User: The target is a GCN5 family acetyltransferase from Micrococcales: MAEPQPHDQRLHLHPVSPDDWESHRDVRLAMLQDAPDAFWFTYADEAAYDEADWRERIEGAWLVQARDASGVLGSAGLGSHWEPERATTATLFGMYVAPQARGRGVGEALVRAVLEHARRLGKSEVVLEVTSSNTAAETLYARCGFVRSGAVHDHPRRPDLREIEMVHRL
The starting nanobody, numbered sequentially along its chain, is: QVQLQESGGGLVQAGGSLRLSCAASAAIDSNTDVGWYRQAPGKERAAAAAALGSTTTLAADSVKGRFTISRDNAKNTVYLQMNSLKPEDTAVYYCAAGRYGSPHPHYWGQGTQVTVSS

Predicted structure:
Amino acid sequence: MAEPQPHDQRLHLHPVSPDDWESHRDVRLAMLQDAPDAFWFTYADEAAYDEADWRERIEGAWLVQARDASGVLGSAGLGSHWEPERATTATLFGMYVAPQARGRGVGEALVRAVLEHARRLGKSEVVLEVTSSNTAAETLYARCGFVRSGAVHDHPRRPDLREIEMVHRL
Amino acid sequence: QVQLQESGGGLVQAGGSLRLSCAASAAIDSNTDVGWYRQAPGKERAAAAAALGSTTTLAADSVKGRFTISRDNAKNTVYLQMNSLKPEDTAVYYCAAGRYGSPHPHYWGQGTQVTVSS
Repeated sequence: MAEPQPHDQRLHLHPVSPDDWESHRDVRLAMLQDAPDAFWFTYADEAAYDEADWRERIEGAWLVQARDASGVLGSAGLGSHWEPERATTATLFGMYVAPQARGRGVGEALVRAVLEHARRLGKSEVVLEVTSSNTAAETLYARCGFVRSGAVHDHPRRPDLREIEMVHRL
Repeated sequence: QVQLQESGGGLVQAGGSLRLSCAASAAIDSNTDVGWYRQAPGKERAAAAAALGSTTTLAADSVKGRFTISRDNAKNTVYLQMNSLKPEDTAVYYCAAGRYGSPHPHYWGQGTQVTVSS
């Protein structure tokens, strides 16, 4: 008769451990199916990872999932910067919100969790890149306090696209 | 600023082999994704091979079985072994790298020419 009330559909944030590798893989592959031009190759490339590869990737960054009683709603990560002179800069990456979870503040919650963790690590700033055509993501990041840094990179395969750096000072 | 420097390109007859090297000016570790793109005359630049994390290697279908990517993290160097070369492999080959999490490689070498004569 009555369906369970959604009181327990409250969003919570779950730091990803290596034992979560299957759920992380599933979220990552879902994200890649929607962005076939994004990376080195394609969805099939990361689908070939084994358990050890996924565990290594999880240990290489700080990853977080947004969850509720229905499962994983989205994910994001905080990674290190490669430039030695930018050791106190961290990178927000891997931002994904499942289509059925959009419009519930999931993206903002993930961004804020990443920023909080960066503060705990003593980082001075967080940077990210957004493709020039992705105005929805840029709007989300701006709402969370990111601003364009002025740095722009060419897209490696799409000459009509640019990658725009945004920065949040901590 | 991190720099990538390719070497090992040149002219080779069809059926021959070349080994490309790419030296990075900063440490390569399991958080560094590295690879090779190539751009043939009149074509868009496309990924040829990549090494993701410590153990995963990938290659485009057109070079599978012929090209092997490897990395020596102790030397900050990435290699591309190219065997059974064909004239259609003629291209400028670019070393590319990015940090785990980047949506695409931010760091590029200047390219090295590989020319395969028939």
What is the site like?

Expert: The target presents aromatics (Trp40, Phe41, Trp82, Phe93), a helix carrying Asp53, Glu56 and Arg57, and an acidic patch around Glu129. All structures and binding effects here are computed estimates that experiments would need to confirm.

User: Before I order Leu58Arg, Ala97Val and Tyr100Ile together, do they hurt binding?

Expert: Yes, predicted binding suffers badly. In the starting nanobody, Leu58 rests on target Phe41 and Asp45, Ala97 on target Trp82, and Tyr100 on target Arg57 and Phe93. The mutant has no reliable pose, so its contacts cannot identify a culprit.

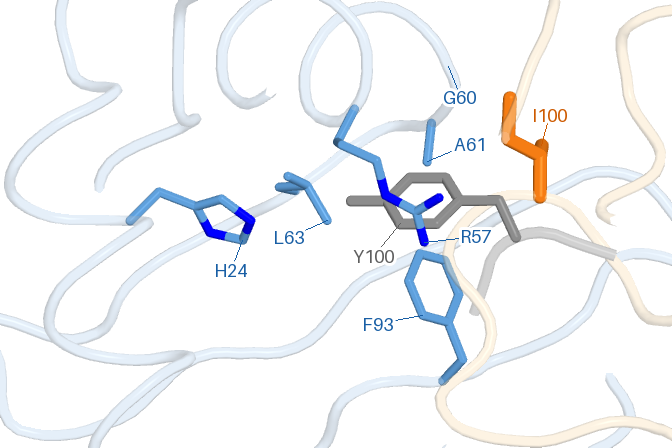
Tyr100Ile near target Arg57 and Phe93, with the old side chain gray, the new one orange and target residues blue. Each close-up shows one of several predicted models, with close polar atoms joined by dashes; the text goes by what most predictions agree on, which may be fewer bonds.

User: Suppose Gly53Arg and Tyr100Gly were present. Would this be a poorer binder?

Expert: Yes, a much poorer one in the predictions, again without a trustworthy pose. CDR2's Gly53 only grazes target Glu56 and Arg57. Arginine might crowd that spot, while glycine at CDR3 position 100 removes the ring's packing altogether.

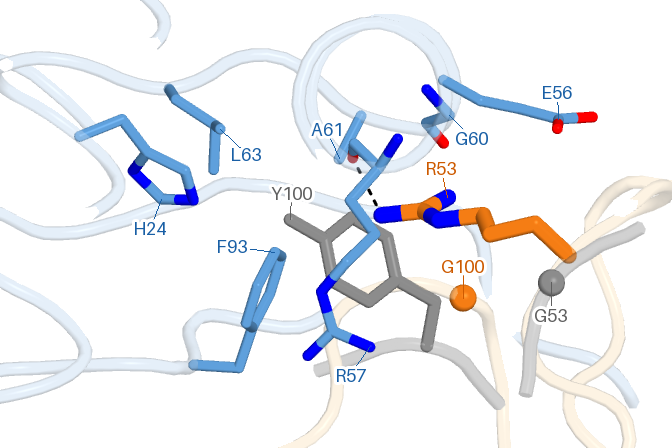
Tyr100Gly and Gly53Arg with target Glu56, Arg57 and Phe93.

User: Estimate whether Pro103Leu with Tyr107Asp improves, impairs or maintains binding.

Expert: It likely impairs it severely. In CDR3, Leu103 keeps proline's contact with target Phe39 and adds Ala38. Asp107 still touches target Trp82 but loses tyrosine's packing and hydrogen bond with Glu83, whose charge may repel it. The binder's Ala27 and Arg99 also lose hydrogen bonds.

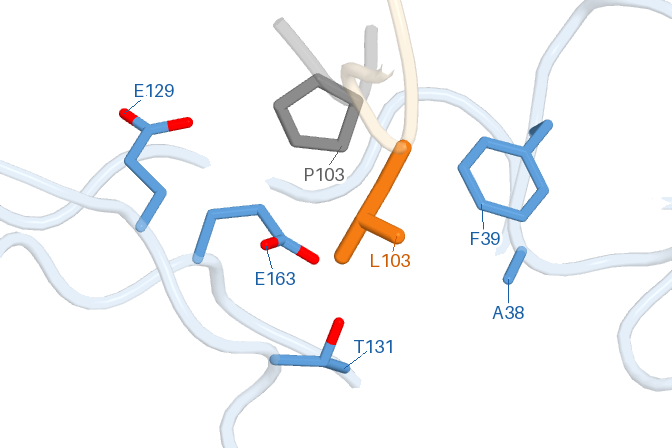
Pro103Leu beside target Ala38 and Phe39.

User: Thr32Trp with Ser102Asn: keep or toss, binding-wise?

Expert: Keep; predicted binding improves, and this becomes the working design. The pose shifts, and CDR1 position 32 trades target Trp82 for Pro84. Where Ser102 only brushed target Phe39, asparagine hydrogen-bonds to Thr91 and the Ser80 backbone and lies against Trp82. Those bonds may help, though neither mutation is tested alone.

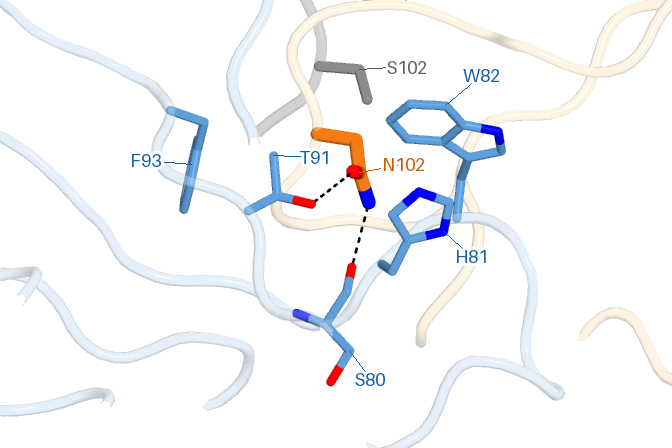
Ser102Asn among target Ser80, Trp82 and Thr91.

User: Would ordering Leu52Asp with Tyr100Asn cost me binding?

Expert: Yes, the predicted loss is large, and no dependable pose emerges. In the working design, Leu52 packs against target Tyr49, while Tyr100 spans target Arg57, Gly60, Ala61 and Phe93 and hydrogen-bonds to the Arg57 backbone. Small polar replacements probably cover these surfaces poorly.

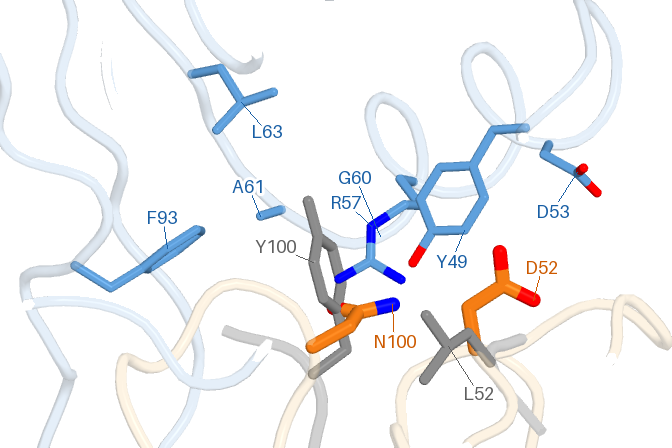
Tyr100Asn and Leu52Asp with target Tyr49, Arg57 and Phe93.

User: Suppose the working design carried Thr56Phe and Arg99Asn. Would it bind less well?

Expert: Yes, it is predicted to bind less well. CDR2's Phe56 adds contact with target Ala48 but cannot make threonine's hydrogen bond to Asp53. Asn99 stays against target Trp82, switching its hydrogen bond from the His81 backbone to that of Ser80. As the pose shifts, the binder's Asn102 loses its own Ser80 bond. Extra packing may not repay the lost polar contacts.

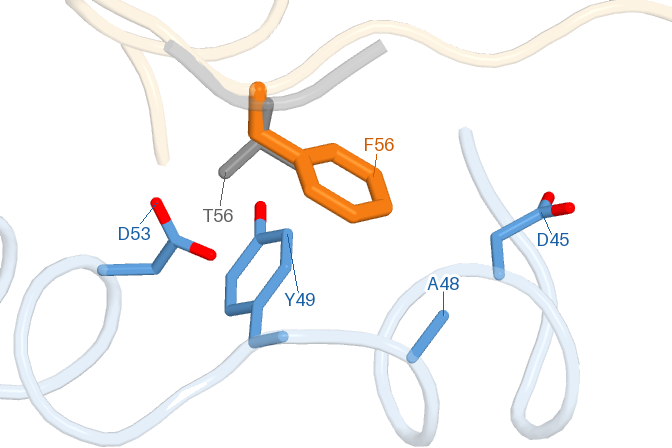
Thr56Phe near target Ala48, Tyr49 and Asp53.

User: What is your estimate for His104Leu with His106Ile?

Expert: They likely impair binding greatly. Both CDR3 histidines hydrogen-bond to target Glu129, which neither replacement can do. In a shifted pose, Leu104 hardly reaches the target and Ile106 lies against target Trp40 and Pro156. This suggests that the carboxylate needs polar partners.

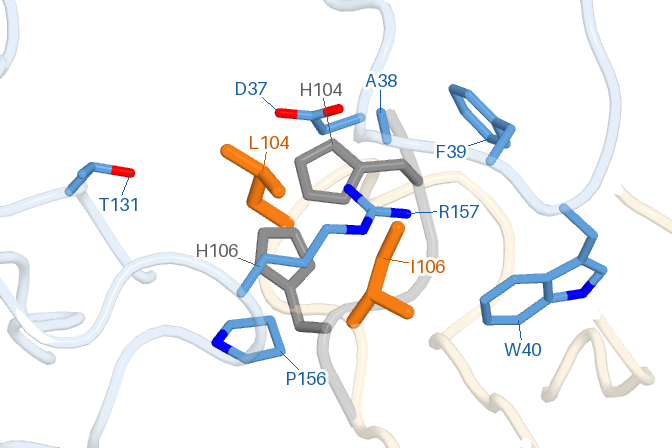
His104Leu and His106Ile near target Trp40 and Pro156, with the old binder laid onto the new pose.

User: Gly35Arg, Ser54Arg and Tyr100Arg: keep or toss?

Expert: Toss; computed binding worsens. Arg35 reaches target Phe41, whereas glycine only skimmed Trp40. Arg54 turns serine's side-chain hydrogen bond with target Glu56 into a salt bridge. Arg100 also pairs with Glu56, abandoning tyrosine's patch from Arg57 to Phe93. The new charge pairs apparently fail to offset the lost packing.

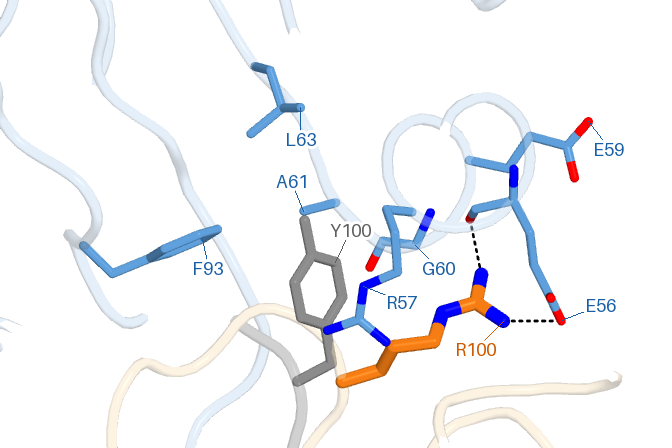
Tyr100Arg with target Glu56, Arg57 and Phe93.

User: Before Tyr100Ile and Gly101Leu go on the order sheet, do they hurt binding?

Expert: Yes, predicted binding drops sharply. Ile100 scarcely touches target Arg57, while Leu101, replacing a glycine with only glancing contacts, takes over the packing on target Arg57, Gly60, Ala61 and Phe93. Tyrosine's hydrogen bond is gone, as are backbone-directed bonds from the binder's Arg99 and Asn102. Filling the patch seems insufficient, and losing glycine may strain the loop.

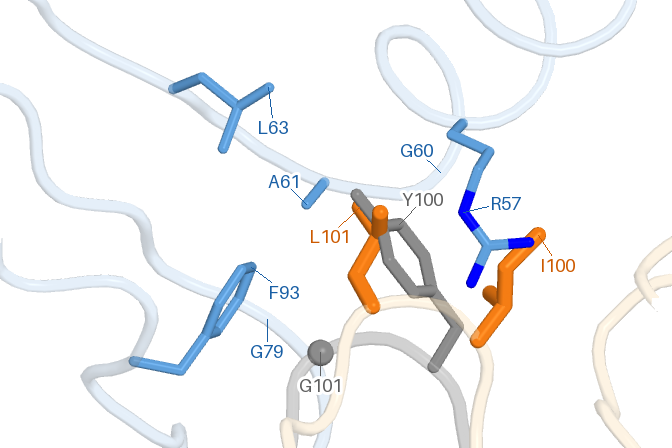
Tyr100Ile and Gly101Leu by target Arg57, Gly60, Ala61 and Phe93.

User: With Arg99Gln, His106Asn and Tyr107Val, would it be a poorer binder?

Expert: Yes, far poorer, as modelled. The pose shifts, and Gln99 leaves target His81 and Trp82 for Thr91 and Phe93. Asn106 loses histidine's hydrogen bond to target Glu129. Val107 still meets target Trp82, but without tyrosine's bond to its backbone. Several CDR3 anchors loosen together, so none can be singled out.

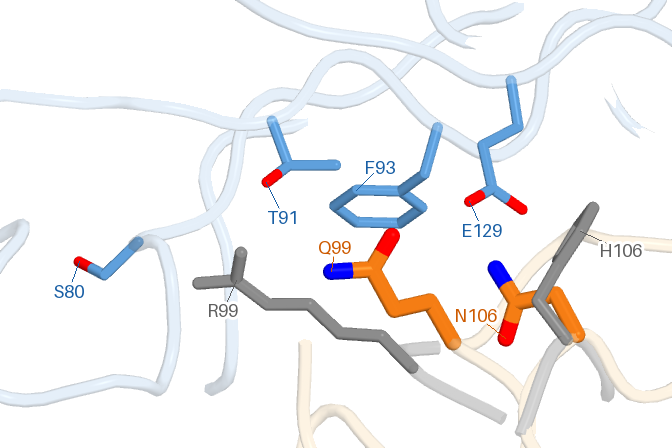
Arg99Gln and His106Asn near target Thr91, Phe93 and Glu129, with the old binder laid onto the new pose.

User: Estimate the effect of Val34Met with His104Arg.

Expert: They likely improve binding, and both join the working design. Met34, like valine, makes only marginal contact with target Trp40. Arg104 replaces histidine's hydrogen bond to target Glu129 with a salt bridge and packs against His153 and Pro156. A long, positive side chain suits this acidic patch and is the more plausible contributor, though it is not isolated.

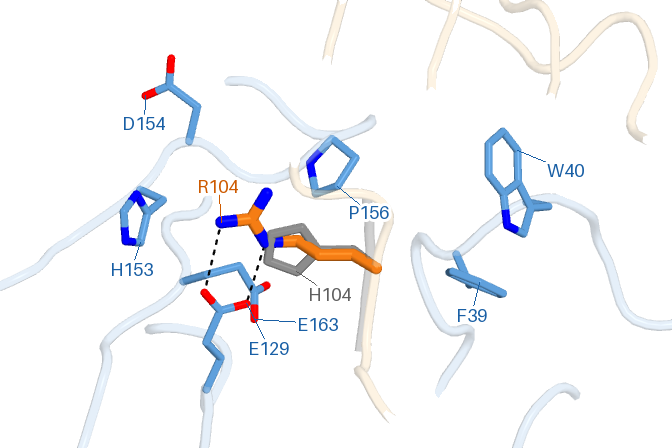
His104Arg with target Glu129, His153 and Pro156.

User: Trp32Thr, Thr55Arg and Asn102Ser: keep or toss?

Expert: Keep; predicted binding improves, making this the working design. Positions 32 and 102 revert to their starting residues and the pose shifts. Thr32 returns to target Trp82, along with the binder's Val2 and Ala26, while Ser102 gives up asparagine's hydrogen bonds. Thr55 barely reached the target, but Arg55 forms salt bridges with its Asp50 and Asp53. These may drive the gain, and the earlier Trp32 and Asn102 appear dispensable here.

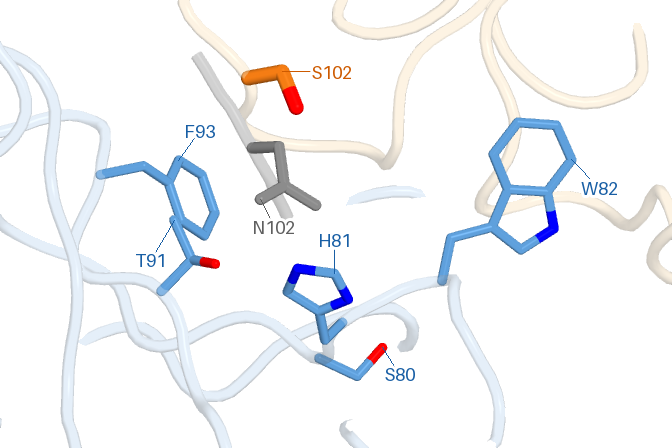
Asn102Ser near target Ser80, Trp82 and Thr91.

User: If I order Asn31Asp, Leu58Ser and Arg104His, does binding suffer?

Expert: Yes, the expected loss is large. Asp31 still touches target Gly60 but lacks asparagine's donor for its backbone. Ser58 all but loses leucine's contact with target Asp45. His104 hydrogen-bonds to target Glu129 without the salt bridge. Since earlier working designs tolerate His104, the other mutations may share the blame.

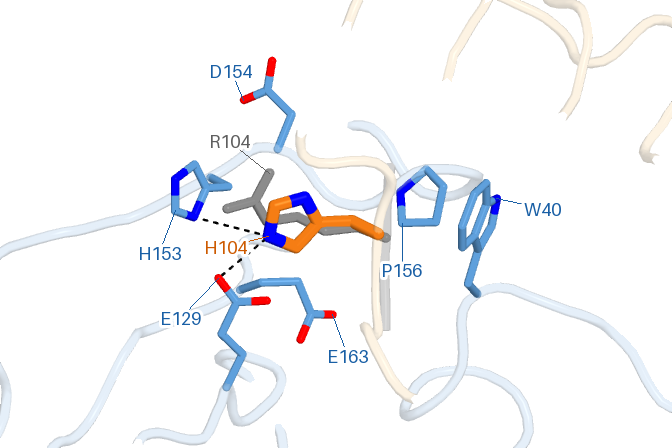
Arg104His with target Glu129, His153 and Glu163.

User: Suppose Ser54Leu and Arg55Lys were present. A poorer binder?

Expert: Yes, poorer by prediction. Leu54 loses serine's hydrogen bonds to target Glu56. Lys55 keeps the salt bridge to target Asp53 but misses Asp50, perhaps because its compact amine cannot span both as arginine's broad tip does.

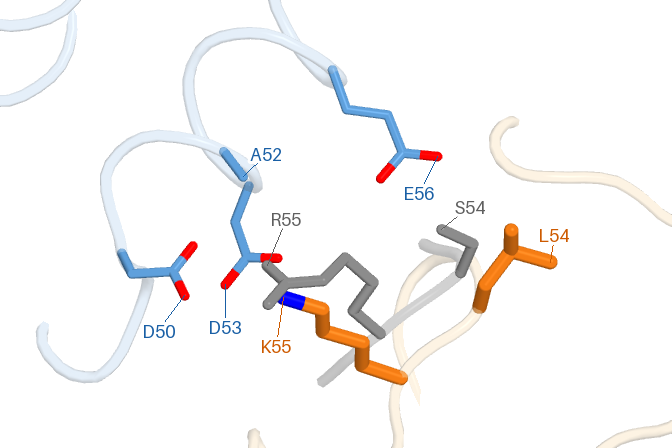
Arg55Lys and Ser54Leu facing target Asp50, Asp53 and Glu56.

User: Does Leu52Tyr with Tyr100Val improve, impair or maintain binding?

Expert: It likely impairs it heavily. Tyr52 preserves leucine's packing on target Phe41 and Tyr49 and adds a hydrogen bond to Asp45. Val100 retains only target Arg57, losing the backbone bond and contact with Gly60, Ala61 and Phe93. The binder's Pro103 also loses its backbone bond to target Trp40. The missing ring at 100 is the likelier cause.

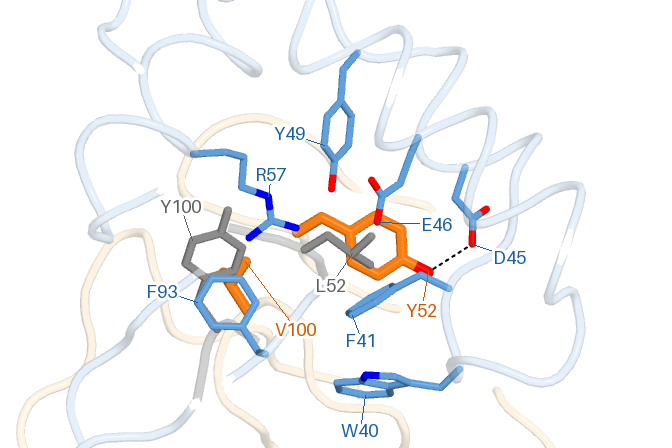
Leu52Tyr and Tyr100Val with target Asp45, Tyr49, Arg57 and Phe93.

User: Which design comes out best overall?

Expert: The one carrying Val34Met, Thr55Arg and His104Arg, which has a confidently modelled interface and is predicted to bind far better than the start: QVQLQESGGGLVQAGGSLRLSCAASAAIDSNTDMGWYRQAPGKERAAAAAALGSRTTLAADSVKGRFTISRDNAKNTVYLQMNSLKPEDTAVYYCAAGRYGSPRPHYWGQGTQVTVSS

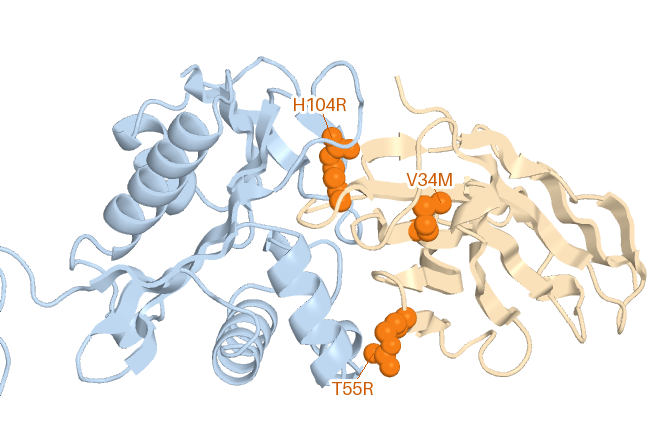
The final complex, target pale blue and binder pale orange, with side chains that differ from the start as orange spheres.

User: What does this target want from a binder?

Expert: The predictions favor arginines facing its acidic patches, at binder position 55 for target Asp50 and Asp53, and at 104 for target Glu129. They also favor Tyr100, whose ring covers the patch from target Arg57 to Phe93 while it hydrogen-bonds to the backbone. Every mutant replacing it fares worse, though always alongside other mutations.

Around these, they favor hydrogen-bonding side chains at binder Asn31, Ser54, Thr56 and His106, Arg99 and Tyr107 against target Trp82, and nonpolar packing from Leu52 and Leu58. They argue against hydrophobic replacements for the partners of target Asp53, Glu56 and Glu129, an acid beside its Glu83, and salt bridges gained at the expense of aromatic packing.